Q: The target is the CheW protein from Thioalkalivibrio: MKIERSTPYALLASLDREGRRVNRELRRDIGTGWRGVLLRVADFRFLVDMDSIAEVADPLSLTRVPLADPAVLGVGNLRGLVLPVFDMGKLLLDVPLPHDAAGQRVVVAPQGHGMAGLLVSQVEGMRRCIPSQRRLQVSVPDRVRPFITGGFDLGHRLHPVLDLDLLLNDTNRFAGMELAGASNTEQTATAV
The starting design is a 64-residue minibinder: SRVLVLLLGGNKKLAKRVLKFRKEYQKKYGKNIKKLKDALKEYFPDEPKETIDLMILYIIIQFQ

Predicted complex (target, then binder):
């Protein structure tokens, strides 16, 4: 969890507001931008809407759930909150993330009336993305494509946008895909 | 809900029935979990205890 604790960012924002000229520059950048958090899952990077993330936590102790899908790492306790935690490598790529790898984080996001934790390889910070960088089509593995809402070209690389609400909540959106050719797509994706 | 599907080992049909049960249960009992286990056993009489426990887990997560 990232709690505002009188950080350097809070100080810098205050100084910028005191300067009217600097405030105009901030409005120019912020008013047209979308803020994404760059997540690394194995060798892939995804942008996730910052507003869809409740917090980023360190990995926590988990109780296994033996009958659940292998993507379910277990259930943890985050300050009294019962939190199911999922392996994003297994979930998105069908490849489990390593145990206890350095830099791993748990991205906590709303799911229904509760929360879910998503284990990722690394959280690589925030990126401000502007409309001119938006791309409607991105190359991603077929397995992740249903959860991708385009991407942003951030100079050296086009980063797909992963919609956590689609991933965690919207199972009906993919019923048609499941009927129309999901089995063929699943076979192709798992052959990687 | 994909979380529920994953908790139920990928069983999408069962997950849909659990979502329907949760809405009906909450309408009748609110978030009171006292009757949850017995109501689940009555609604899903052919499901093993382990599966019922996973349903309880999901519903508790949603009620908190």
């Amino acid at each position: 969890m990232k709690i505002e604790r009188s950080t350097p960012y809070a100080l810098l924002a205050s100084l910028d507001r005191e300067g009217r000229r600097v405030n105009r520059e901030l409005r120019r950048d912020i008013g047209t931008g979308w803020r994404g958090v760059l997540l690394r899952v194995a060798d892939f990077r995804f942008l996730v809407d910052m507003d869809s993330i409740a917090e980023v936590a360190d990995p926590l102790s988990l109780t296994r759930v033996p009958l659940a899908d292998p993507a379910v790492l277990g259930v943890g306790n985050l300050r009294g909150l019962v939190l199911p935690v999922f392996d994003m490598g297994k979930l998105l790529l069908d490849v489990p993330l390593p145990h206890d790898a350095a830099g791993q984080r748990v991205v906590v996001a709303p799911q229904g009336h509760g929360m879910a934790g998503l284990l990722v390889s690394q959280v690589e910070g925030m990126r401000r993305c502007i409309p001119s960088q938006r791309r409607l089509q991105v190359s991603v593995p077929d397995r992740v494509r249903p959860f991708i809402t385009g991407g942003f070209d951030l100079g050296h690389r086009l980063h797909p946008v992963l919609d956590l609400d689609l991933l965690l909540n919207d199972t009906n959106r993919f019923a048609g895909m499941e009927l129309a050719g999901a089995s063929n797509t699943e076979q192709t994706a798992t052959a990687v | 809900s994909r979380v529920l599907v994953l908790l139920l080992g990928g069983n999408k049909k069962l997950a849909k029935r659990v979502l329907k049960f949760r809405k009906e249960y909450q309408k009748k009992y609110g978030k009171n979990i006292k009757k949850l286990k017995d109501a689940l056993k009555e609604y899903f009489p052919d499901e093993p205890k382990e599966t019922i426990d996973l349903m309880i887990l999901y519903i508790i997560i949603q009620f908190q």
What is the site like?

A: It combines hydrophobic target residues, including V65, L67, V82, F86 and F174, with polar ones such as D69, Q111 and D170. The starting binder has no reliably modelled position on it. All structures and outcomes here are computational predictions, not measurements.

Q: What does L6R do in the binder's first helix?

A: It ranks worse and is dropped. Neither version docks convincingly, so contacts cannot explain the cost of replacing leucine with a charged residue.

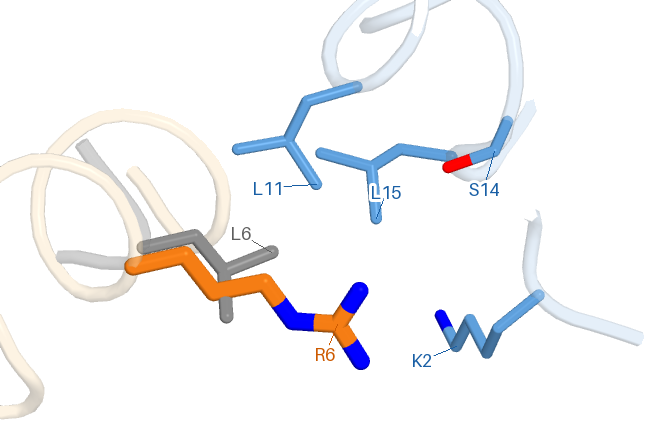
L6R, with the old binder overlaid on the new pose, shows the old side chain in gray, the new in orange, and target K2, L11, S14 and L15 in blue. Only one of the repeated predictions is pictured each time, with dashes for its possible hydrogen bonds; the text follows the consensus of the predictions, so the two can differ.

Q: And L54K, in the fourth helix?

A: Predicted affinity falls, so the starting design remains the baseline. The placement is still uncertain, leaving the reason unknown.

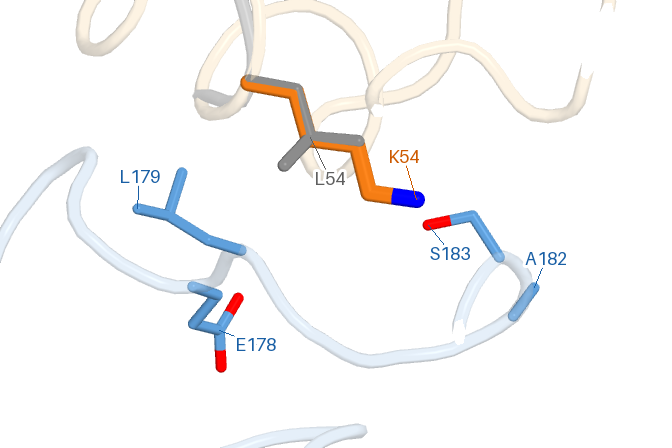
L54K near target E178, L179, A182 and S183, with the old binder overlaid on the new pose.

Q: What about T51I, in the same helix?

A: It is predicted to be beneficial and becomes the baseline. The binder now has a credible pose, with I51 grazing target L67. Isoleucine plausibly suits that leucine better than polar threonine does, though so light a contact may not be the whole explanation.

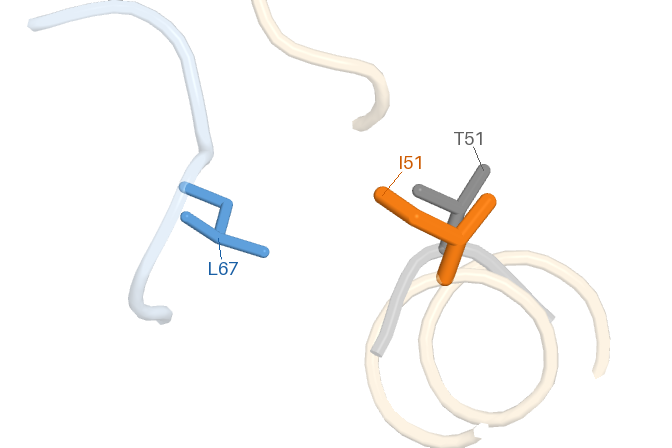
T51I beside target L67.

Q: How does L6A/I61Q/Q64V fare?

A: It ranks far worse and is discarded. In the baseline, L6 lies against target D69, F86 and L91 and shares a backbone hydrogen bond with D69. I61 rests on target V82 and P84, while the terminal Q64 contacts L81 and V82 and hydrogen-bonds to the V82 backbone. With all three replaced, no dependable pose remains, and the blame cannot be divided from this candidate alone.

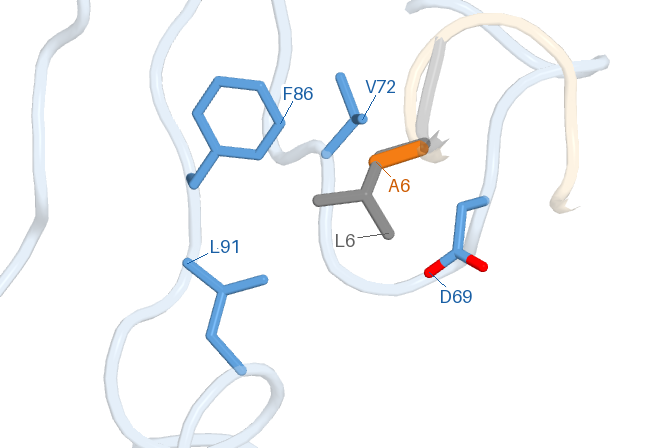
The L6A mutation among target D69, V72, F86 and L91.

Q: What about L4A/L19E/D53E, across the first, second and fourth helices?

A: Predicted affinity rises sharply, making this the baseline. None of these positions consistently touches the target before or after, although binder L54 gains contact with target L67. The effect may be indirect, through the binder's fold or seating, and no single mutation can take the credit.

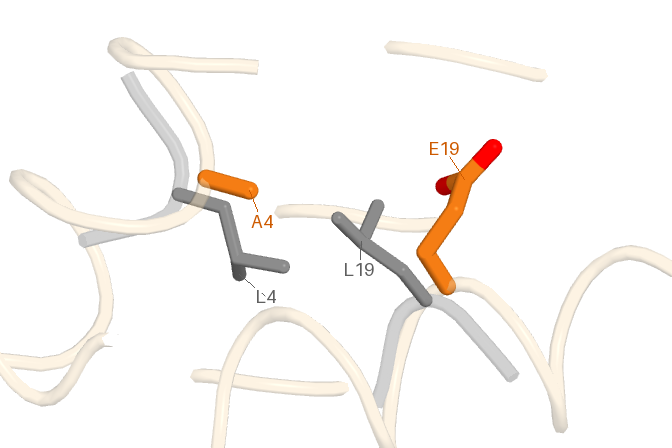
L19E and L4A, with no target residue close enough to draw.

Q: What happens with L54A?

A: It ranks better and is kept. Position 54 gives up target L67 and only brushes V65, but binder L7, E50 and I51 now pack against target V65, P66 and L67, respectively. A small side chain may let its neighbours settle closer, which would also fit the earlier result with long, charged lysine.

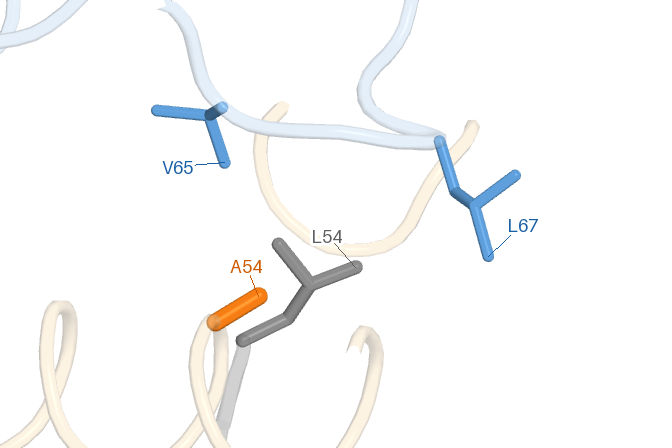
L54A beside target V65 and L67.

Q: And R22M, in the second helix?

A: The predicted effect is positive, and it joins the baseline. R22 only skims target H113, and methionine has no lasting contact. Elsewhere, binder R2 gains packing against target F147 and a hydrogen bond to the D170 backbone, suggesting a shift in how the binder sits.

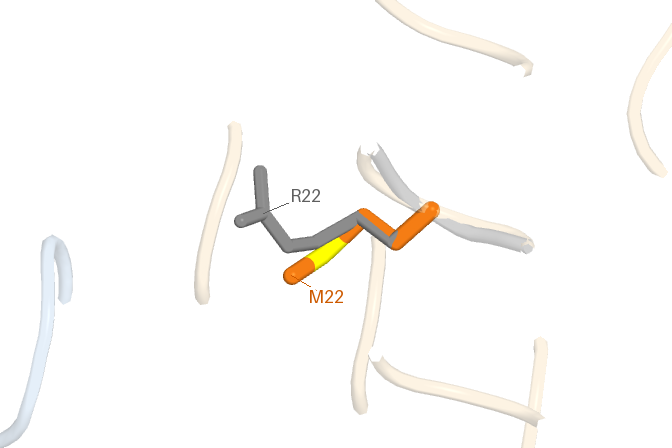
R22M, with the old binder overlaid on the new pose and no target residue close enough to draw.

Q: What does Q62I do, near the end of the fourth helix?

A: Predicted affinity decreases, so Q62 stays. Its amide hydrogen-bonds to target Q111 and the H113 backbone. Isoleucine cannot form those bonds and makes only glancing contact there, which probably explains the decline. Binder R2 also loses its F147 and D170 contacts, and I61 loses target V82.

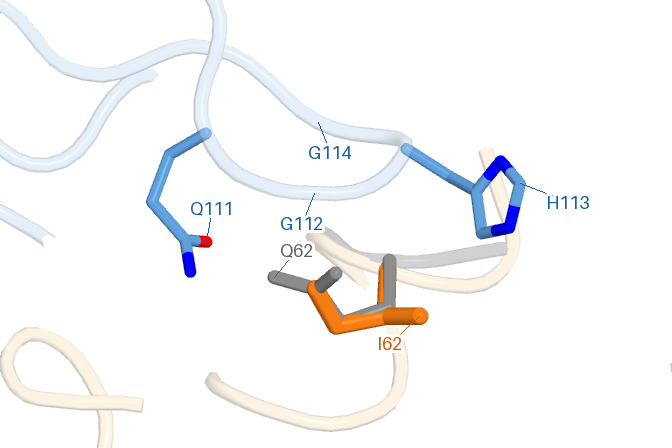
Q62I beside target Q111, G112, H113 and G114.

Q: What about Q64V on its own?

A: It is predicted to be strongly deleterious and is rejected. Valine, short and nonpolar, keeps neither the packing on target L81 and V82 nor the bond to the V82 backbone. Binder R2's bond to target D170 goes too. This mutation could therefore account for much of the drop with L6A/I61Q/Q64V, although the baseline has since changed.

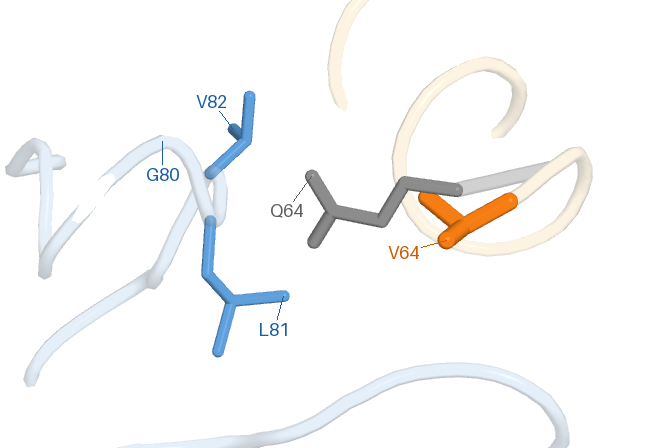
Q64V beside target G80, L81 and V82.

Q: How does E50L fare, in the fourth helix?

A: It ranks far worse, and E50 is retained. Glutamate lies against target P66 and L67, whereas the leucine candidate has no trustworthy pose. Those nonpolar partners might seem to suit leucine, so the contacts do not explain this result.

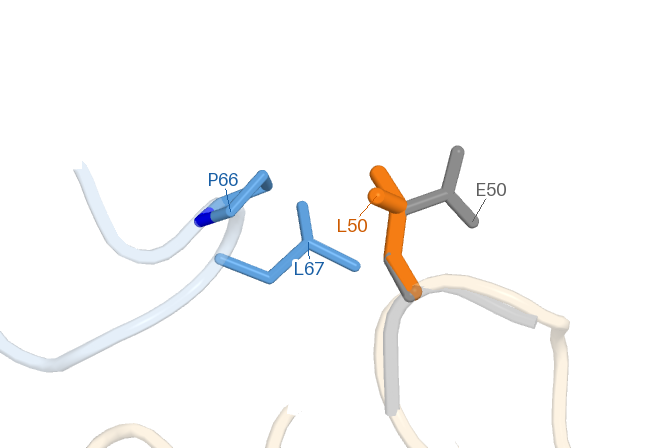
E50L near target P66 and L67, with the variant overlaid on the earlier design's pose.

Q: And K12R, in the second helix?

A: It is predicted to be neutral, leaving the baseline unchanged. Lysine rests against target F174. Arginine instead hydrogen-bonds to target N172 and the T171 backbone and lies against E178. The two sets of contacts appear to be an even trade.

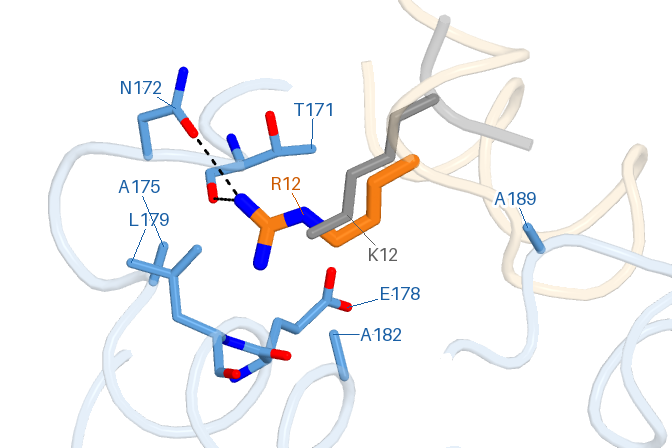
K12R near target T171, N172 and E178.

Q: What does L6E do?

A: Predicted affinity falls steeply, so L6 stays. Leucine packs against target D69 and F86, with its backbone bonded to D69, while the glutamate candidate no longer docks reliably. A negative charge probably suits neither the aspartate nor the aromatic ring. With arginine and the alanine-containing candidate also ranking lower, a sizeable hydrophobic side chain seems preferred.

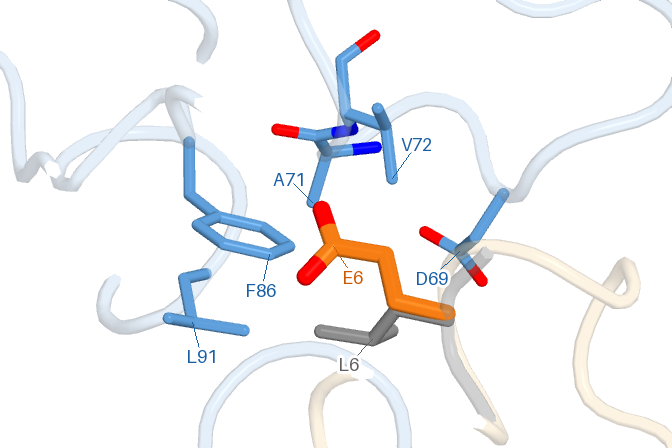
L6E near target D69, V72, F86 and L91, with the variant overlaid on the earlier design's pose.

Q: What about I61M?

A: It ranks about the same and is not adopted. Methionine keeps target P84 but exchanges V82 for Q111, and binder R2 adds a hydrogen bond to the target L166 backbone. Either hydrophobic side chain seems to fit.

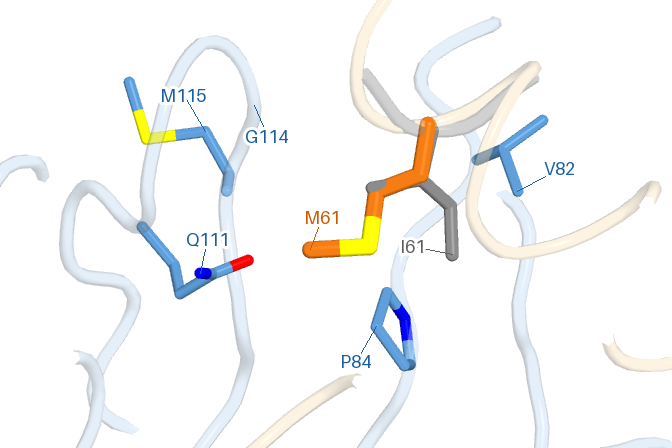
I61M beside target V82, P84 and Q111.

Q: And S1N, at the binder's N-terminus?

A: The predicted effect is negative, so S1 remains. Both residues hydrogen-bond to target Q111, but binder R2 loses its bond to the target D170 backbone. The larger asparagine may nudge its neighbour out of place.

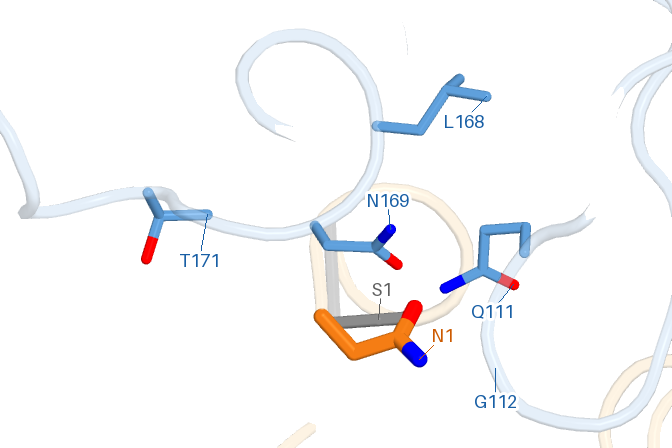
S1N near target Q111, L168, N169 and T171.

Q: How does I51T/E53Y/L57I fare, all in the fourth helix?

A: It ranks worse and is set aside. Y53 reaches target P66, where glutamate has no regular contact, but T51 only grazes L67, and I57 keeps V65 while losing V75. Binder R2 also loses target F147 and D170, and L7 loses V72. Restoring threonine may contribute, given the T51I result, but the three effects cannot be separated.

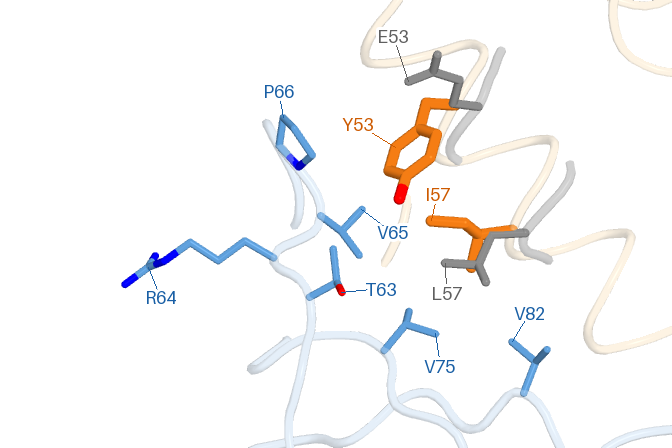
L57I and E53Y near target V65, P66, V75 and V82.

Q: Which design is best overall?

A: The baseline carrying L4A/L19E/R22M/T51I/D53E/L54A ranks far better than the start and has a confidently predicted interface. Its sequence is: SRVAVLLLGGNKKLAKRVEKFMKEYQKKYGKNIKKLKDALKEYFPDEPKEIIEAMILYIIIQFQ

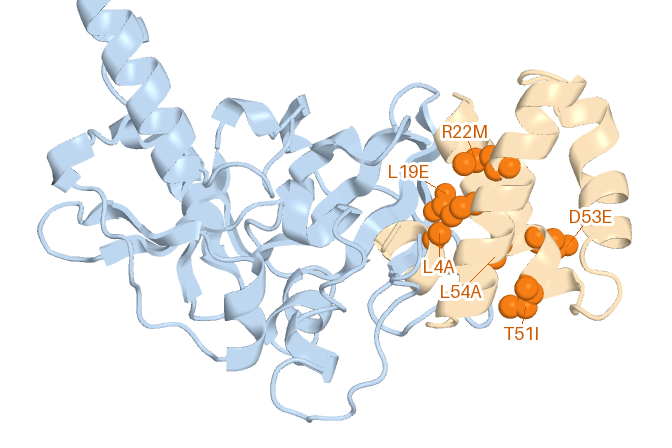
The final complex shows the target in pale blue, the binder in pale orange, and side chains that differ from the start as orange spheres.

Q: What does this target want from a binder?

A: The predictions favor hydrophobic side chains along the nonpolar surface: binder L6 on target F86, L7 on V65 and V72, I51 on L67, L57 on V65 and V75, and isoleucine or methionine at 61 on P84. Small alanine is preferred at 54.

They also favor polar side chains that reach the target backbone: binder Q62 to H113, Q64 to V82, and R2 to L167, D170 and R173. R2 is never mutated, but its D170 bond disappears in several lower-ranking candidates. Serine is preferred to asparagine at 1, and lysine or arginine serves at 12.

The predictions argue against charge at 6, lysine at 54, leucine in place of E50, and branched hydrophobic replacements for Q62 or Q64.